The surface this nanobody covers is a patch of helices, strands and connecting loops on its target, an HTH domain-containing protein from Halobacteriales.

Target sequence: MSTKGPEPTVSDNELIKAIRQTSRPFATAGEVAELVDLSNWRVRQRLERLDEQNKINRSRIGGGPFIYWLDGSFSDESR

Starting nanobody: QVQLQESGGGLVQPGGSLRLSCAASGFTLSDSAMSWVRQAPGEGREWVSDIFSNGSAKFYADSVKGRFTIARDNVKNTLYLLMDSLKSDDTAVYYCARISIDESSDTISYDHWGQGTQVTVSS

Co-folded model of the target and the binder:
């Protein structure tokens, strides 16, 4: 039994599309994970990378988990 | 004890404006994510808008974008919904609710609701 490094079974574009497919203009990692059939942990890692690359946005909810959304749709002028 | 109390509803003509208020007690609004949800007669609840704890993450349903503004006043611990260009389709009871995220499933729910305030837009 071997654990291989990341294989791109789910592309970055598929992750971004999953954010757009939720019933709200943002998503949690659990909502994305359900849509793309990956673990919450794996999705969080991938979404964190996308945020670091400025491809998506994220915000922590009151010290708790993050929400994720896409540029251009909403006011995000926190400063 | 967490409590939410909406006010500011009423009867308004199409094209008119209202400001709804939601007074919060038992918790600090700036530490929470909050939502406005509305329910028209005989229909299910429809999400309207969210504001998250940093204040800059604000979200709106497509049906209200450009017409409604969510805001909060952390000194008064009060949430607002500023509604402009009102249409008959906006007639509903408007509720404020506190957003909760289930840590195990990482999904959104509401743990507290206000009693609602009626908005009626006469056509």
């Amino acid at each position: 039994m071997s654990t291989k490094g990341p294989e791109p079974t789910v592309s970055d574009n598929e992750l971004i599309k999953a954010i757009r497919q939720t019933s709200r203009p943002f998503a949690t990692a659990g909502e994305v994970a359900e849509l793309v059939d990956l673990s919450n942990w794996r999705v969080r890692q991938r979404l964190e990378r996308l945020d670091e690359q400025n491809k998506i946005n994220r915000s922590r909810i009151g010290g708790g988990p993050f929400i994720y959304w896409l540029d251009g749709s909403f006011s995000d002028e926190s400063r | 004890q967490v409590q939410l109390q909406e006010s500011g509803g009423g009867l308004v003509q199409p094209g008119g404006s209202l400001r709804l208020s939601c007074a919060a007690s038992g918790f600090t609004l700036s530490d929470s994510a909050m939502s406005w949800v509305r329910q028209a007669p005989g229909e299910g609840r429809e999400w309207v808008s969210d504001i998250f704890s940093n204040g800059s993450a604000k979200f709106y349903a497509d049906s209200v974008k450009g017409r409604f503004t969510i805001a909060r006043d952390n000194v008064k611990n009060t949430l607002y919904l500023l509604m402009d260009s009102l249409k008959s389709d906006d007639t509903a009871v408007y509720y404020c609710a506190r957003i909760s995220i289930d840590e195990s499933s990482d999904t959104i729910s509401y743990d507290h609701w206000g009693q609602g305030t009626q908005v009626t837009v006469s056509s």

Every structure and outcome here comes from computer prediction, with nothing measured in an assay. Numbering runs sequentially along each chain, without an antibody scheme, and residues belong to the binder unless marked as the target's. Each candidate is built on the running best, initially the starting nanobody, and compared with it.

Candidate 1 makes F52A and N54G in CDR2, where contacts are unknown because the starting nanobody has no reliable placement on the target. Is the pair favourable or unfavourable for binding?

Result: Unfavourable, by prediction. The placement stays uncertain, so no contact explains the loss.

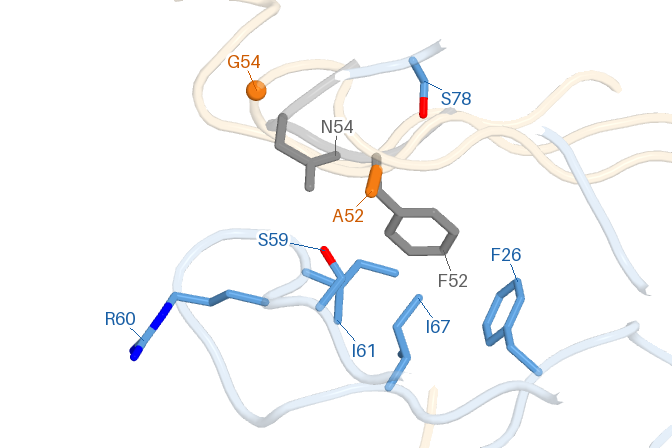
F52A and N54G near target F26, I61 and I67, with old side chains gray, new ones orange and target residues blue. These views use one predicted model apiece and draw its polar contacts as dashes; some don't hold up in repeat predictions, and the text doesn't count them.

Candidate 2 puts a rigid proline into CDR2. Would S53P help or hurt the interaction?

Result: Neither, really, in the prediction. The binder still lacks a settled position.

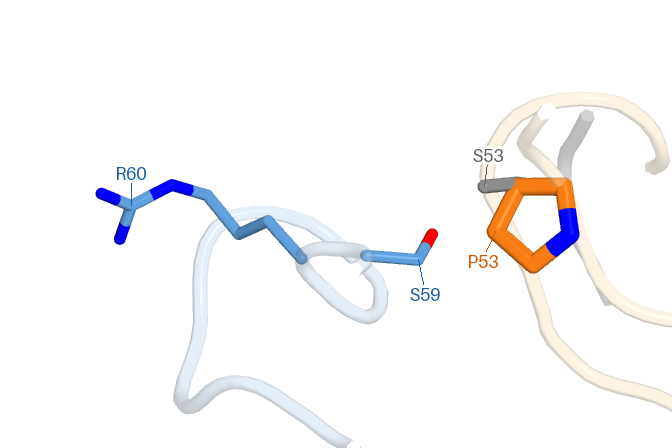
S53P near target S59 and R60, with the old binder laid onto the new pose.

Candidate 3 enlarges two CDR2 rings. What are F52W and F59W likely to do to binding?

Result: Likely nothing. No dependable placement emerges.

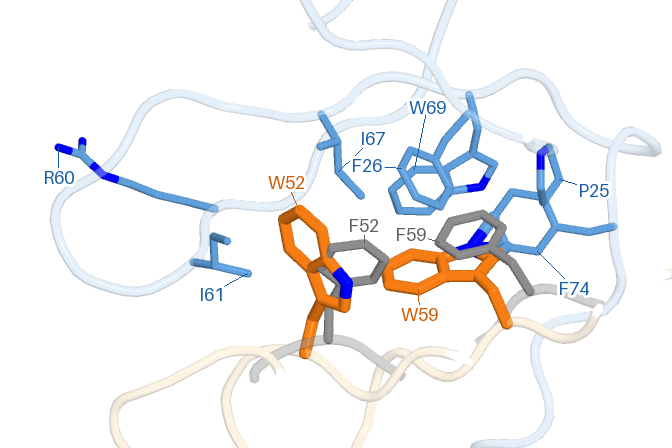
F52W and F59W near target F26, I61, I67 and W69.

Candidate 4 removes a negative charge from CDR3. Does D106L send binding up or down, or leave it flat?

Result: Flat, as computed, with contacts still unresolved.

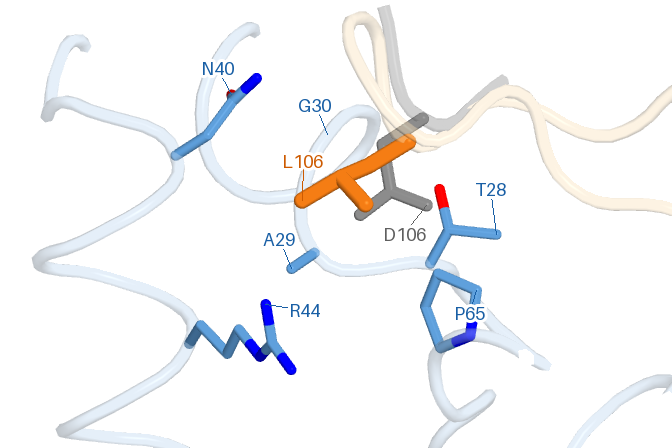
D106L near target T28, G30 and R44.

Candidate 5 adds an aromatic ring to CDR2. How does binding shift, if at all, with S56Y?

Result: Predicted binding doesn't shift, and the docking remains uncertain.

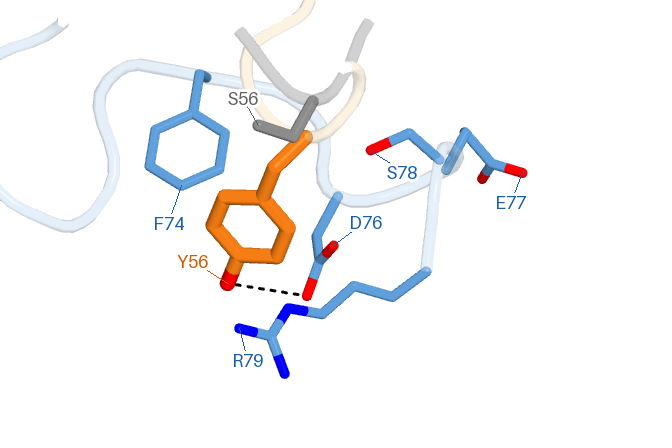
S56Y near target F74, D76 and E77.

Candidate 6 combines D50F in CDR2 with I101Y in CDR3, neither old residue having a known partner. How does it look for binding?

Result: Unremarkable, with predicted binding about unchanged. F50 now rests against target I61 and Y101 against target P65, but these contacts bring no clear gain and the changes are dropped.

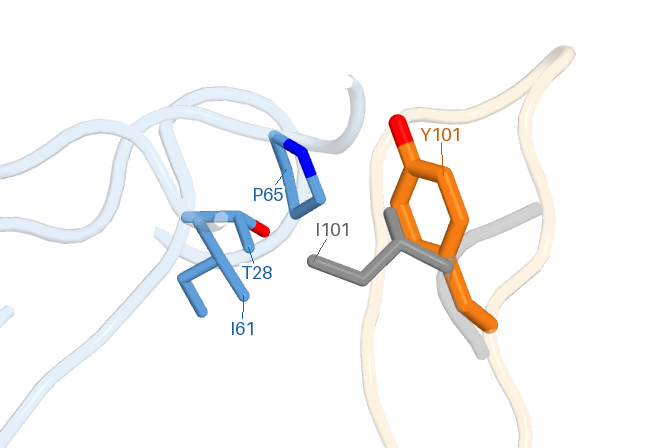
I101Y near target T28, I61 and P65.

Candidate 7 makes the binder more positive, with D31G in CDR1 and S56K in CDR2. Is this favourable or unfavourable?

Result: Neither; it looks neutral in the prediction. The placement is unreliable, and the starting nanobody remains the running best.

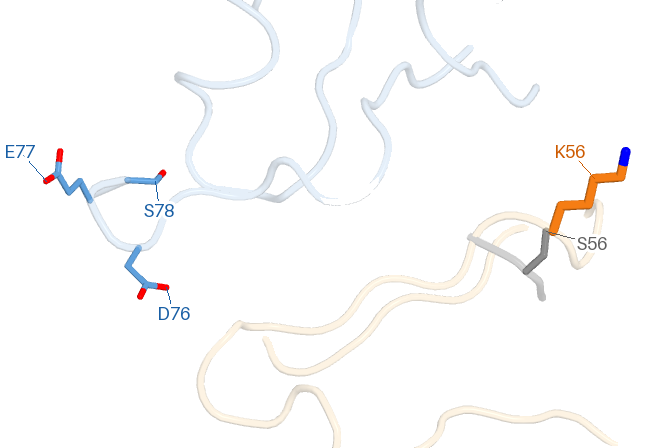
S56K near target D76, E77 and S78.

Candidate 8 replaces a small CDR1 residue that has no established contacts. Would A33W help or hurt?

Result: It is predicted to help, and becomes the running best. The binder now has a defined position, with W33 against target F26 and P65. The broad indole ring probably anchors it on a nonpolar patch that alanine cannot cover.

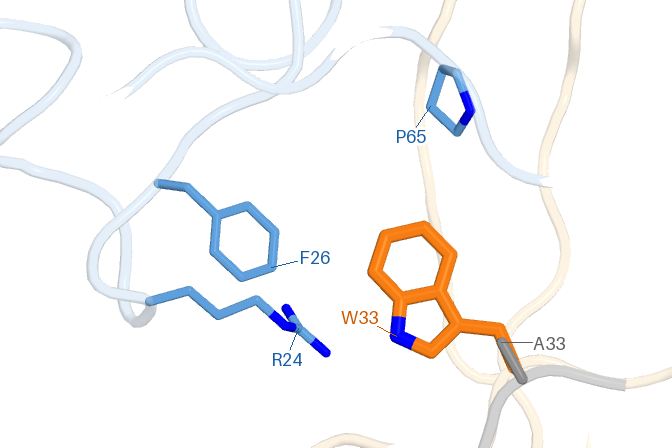
A33W near target R24, F26 and P65, with the old binder laid onto the new pose.

Candidate 9 makes S53L and D106Y. S53 hydrogen-bonds to the backbone of target G62. D106 forms a salt bridge with target R44 and, through its backbone, hydrogen bonds with target T28 and G30. What is the pair likely to do to binding?

Result: Likely diminish it. The defined placement is lost, plausibly because the new side chains cannot replace those polar links, though neither change can be blamed alone.

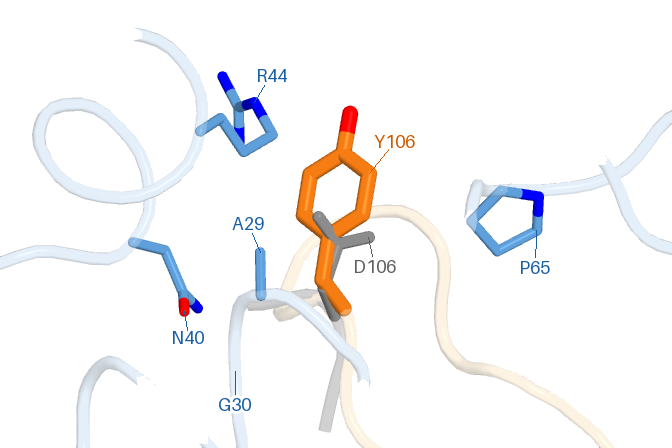
D106Y near target G30, N40 and R44.

Candidate 10 makes T107R and S109V in CDR3. T107 only grazes target G30 and E34, and S109 has no consistent partner. Is binding up, down or flat?

Result: Up, as modelled, and both changes join the running best. R107 lies against target E34 and forms a salt bridge with it, while V109 makes no lasting contact. Elsewhere I108 gains target R24, and framework W47 loses target S23. The charge pair is a plausible cause, but T107R is not tested alone.

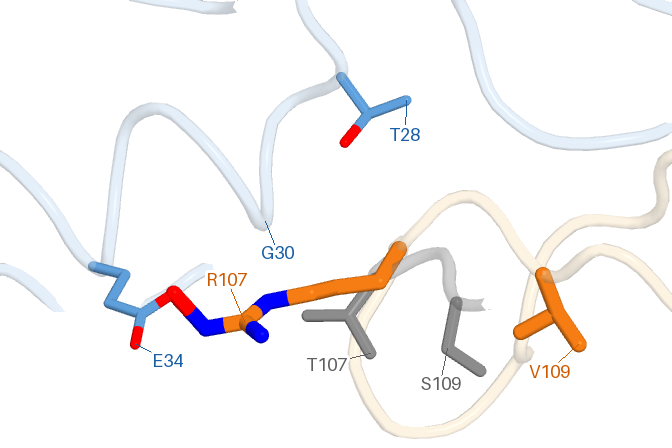
T107R and S109V with target T28, G30 and E34.

Candidate 11 makes D50Y in CDR2 and S104F in CDR3. D50 has a salt bridge with target R24, and S104 brushes target N40. How does binding shift, if at all?

Result: It shifts downward in the prediction. Y50 leans on target R24 and F26, while F104 finds no stable partner. The binder moves, bringing W33 to target I67 and both F52 and F59 to target W69, but F52 loses target I61 and Y110 loses its hydrogen bond to target R24. The added packing may not repay the lost polar bonds.

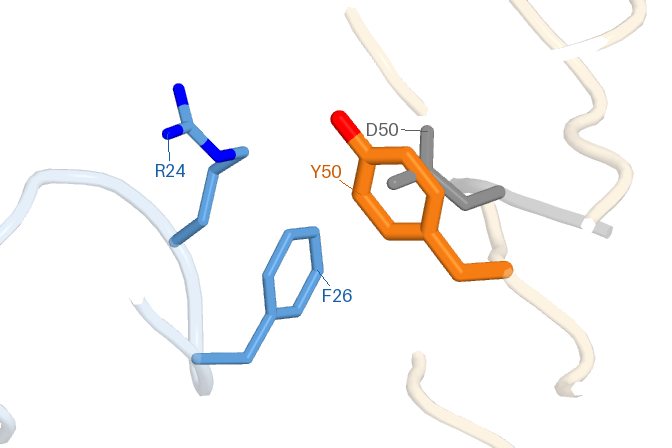
D50Y near target R24 and F26.

Candidate 12 makes I99E in CDR3, where isoleucine just reaches target R24. How does it look for binding?

Result: Very poor; predicted binding deteriorates sharply. No reliable placement survives to show why, but a nearby arginine evidently does not guarantee that an acid will help.

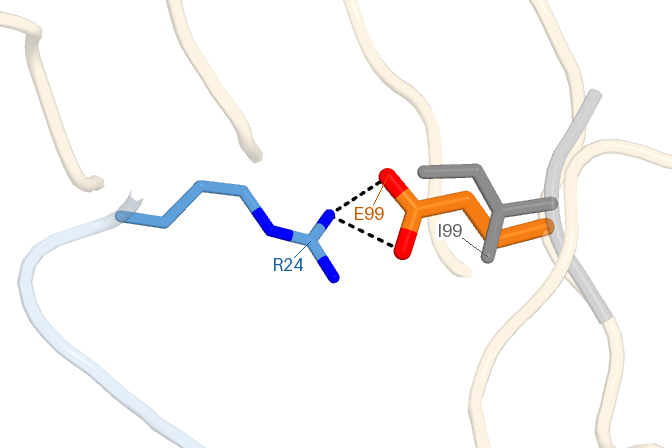
I99E near target R24.

Candidate 13 makes F52Y and D106G. F52 nestles among target F26, I61 and I67, while D106 bonds to target T28 and R44. Is the pair favourable or unfavourable?

Result: Strongly unfavourable, as computed, and the placement becomes uncertain. A hydroxyl in a nonpolar patch, a lost salt bridge or a looser loop could each contribute.

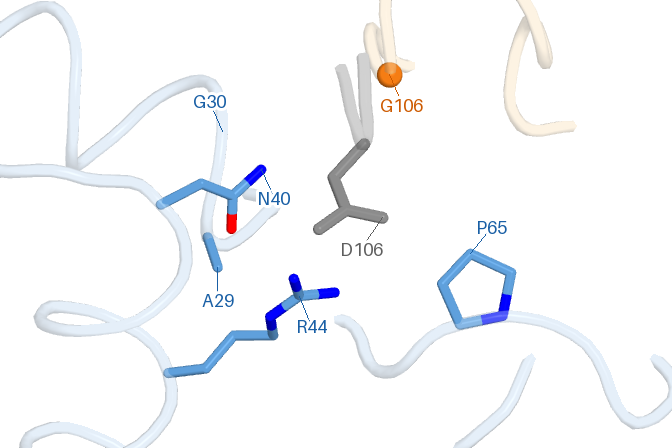
D106G near target G30, N40 and R44.

Candidate 14 makes A57I in CDR2, where alanine has no persistent contact. Would it help or hurt?

Result: It is predicted to hurt. I57 only skims target S59, while W33 gains target I67 and F59 gains target I67 and W69. These contacts do not explain the decline.

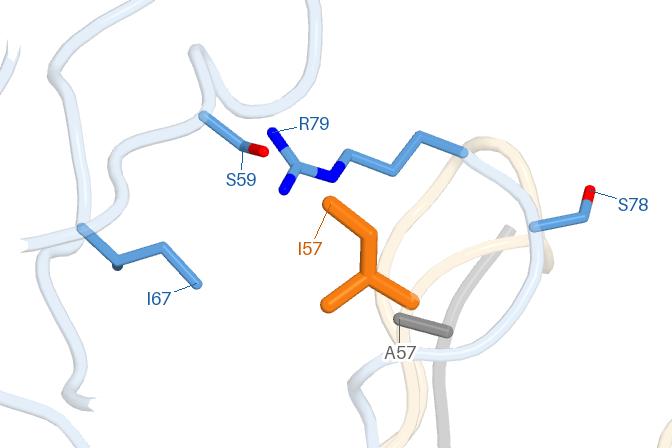
A57I near target S59 and I67.

Candidate 15 makes W33A, removing the ring that rests on target F26. What is this likely to do to binding?

Result: Likely diminish it. The binder loses its settled position, supporting the idea that W33 is an anchor.

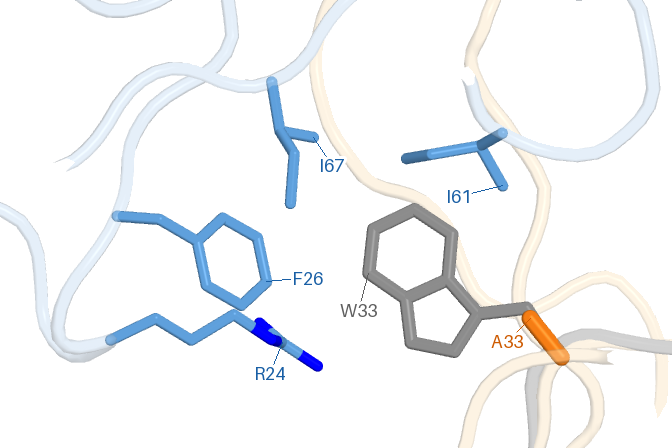
W33A near target F26, I61 and I67, with the variant laid onto the earlier design's pose.

Candidate 16 makes S105E in CDR3, where the serine backbone hydrogen-bonds to target N40. Is binding up, down or flat?

Result: Flat, by prediction, so the change is not kept. E105 has no regular partner and the binder shifts. W33 gains target S59 and I67, and D50 trades its salt bridge with target R24 for contact with target F26. F52 loses target I61, and F59 loses target F74. Gains and losses may roughly cancel.

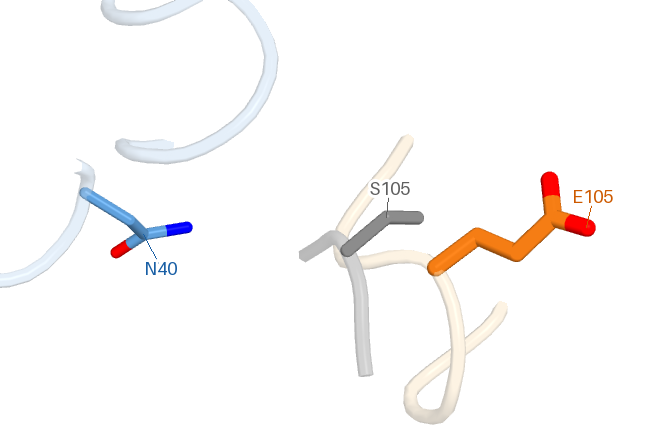
S105E near target N40.

Candidate 17 combines I99E and I108P in CDR3. I99 lightly touches target R24, and I108 sits against target R24 and T28. How does binding shift, if at all?

Result: Modelled binding shifts upward, and both changes enter the running best. E99 forms a salt bridge with target R24, and P108 fits against target T28 and E31. D50, F59 and I101 gain contact with target F26, W69 and T28, respectively. Since I99E alone fares so badly, proline may shape the loop or clear room for the glutamate. Its effect alone is untested.

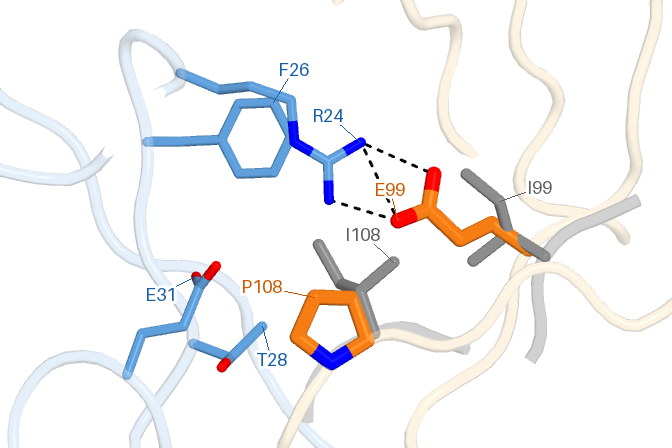
I99E and I108P near target R24, T28 and E31.

Candidate 18 makes W33I, where tryptophan now lies across target F26 and I61. How does it look for binding?

Result: Very poor; computed binding falls steeply and the placement is no longer dependable. With alanine also losing here, the site seems to need a broad ring, beyond mere hydrophobicity.

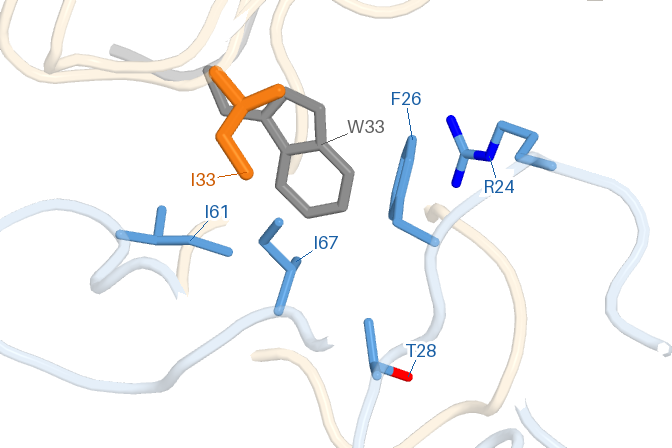
W33I near target F26, I61 and I67, with the variant laid onto the earlier design's pose.

Candidate 19 makes A57I on the running best that now carries E99 and P108. A57 still lacks a consistent partner. Is the change favourable or unfavourable?

Result: Favourable, by prediction, and it is kept. I57 now presses against target W69. The same change loses in candidate 14, so the CDR3 changes probably position the binder to let isoleucine reach this ring.

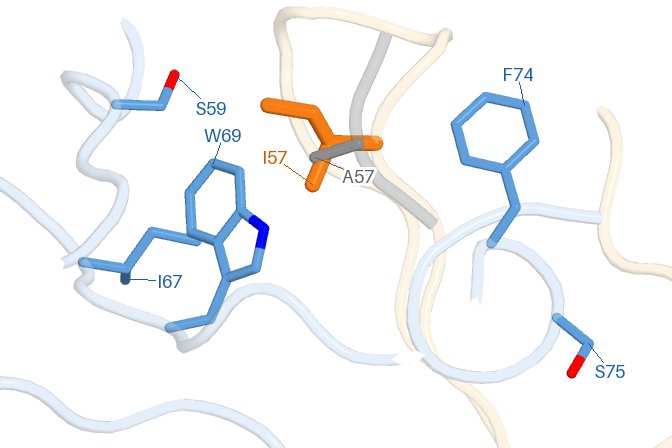
A57I near target S59, I67 and W69.

Candidate 19 is the overall best, carrying A33W, A57I, I99E, T107R, I108P and S109V. Its predicted binding is far better than the starting nanobody's, although confidence in the modelled interface is only moderate.

Final sequence: QVQLQESGGGLVQPGGSLRLSCAASGFTLSDSWMSWVRQAPGEGREWVSDIFSNGSIKFYADSVKGRFTIARDNVKNTLYLLMDSLKSDDTAVYYCARESIDESSDRPVYDHWGQGTQVTVSS

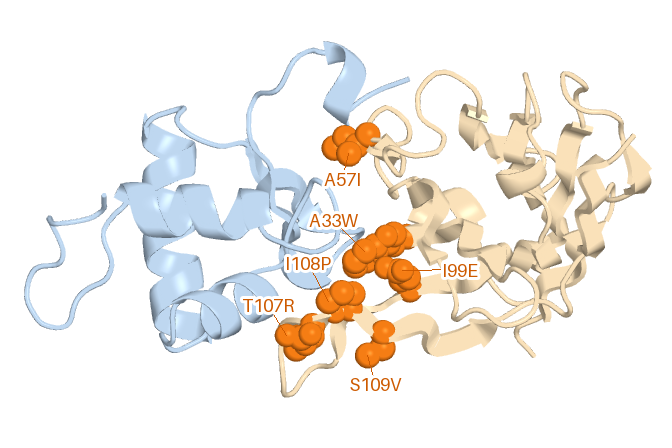
The whole final complex, with the target pale blue, the binder pale orange and side chains that differ from the start as orange spheres.

Against this target, the predictions favour a nonpolar core bordered by matched charges. Tryptophan at binder position 33 covers target F26 and I61, with F52 and I101 alongside, while I57 and F59 meet target W69. The acids D50 and E99 pair with target R24, D106 with target R44, and the basic R107 with target E34. Hydrogen bonds from S53, Y110 and the backbone of S105 and D106 complete the modelled interface, though most of these contacts are not tested singly.

Context matters: glutamate at 99 is favoured only alongside proline at 108, and isoleucine at 57 only once both are present. The predictions argue against shrinking W33, and against paired changes that sacrifice the salt bridge of D50 or D106, even for more aromatic surface.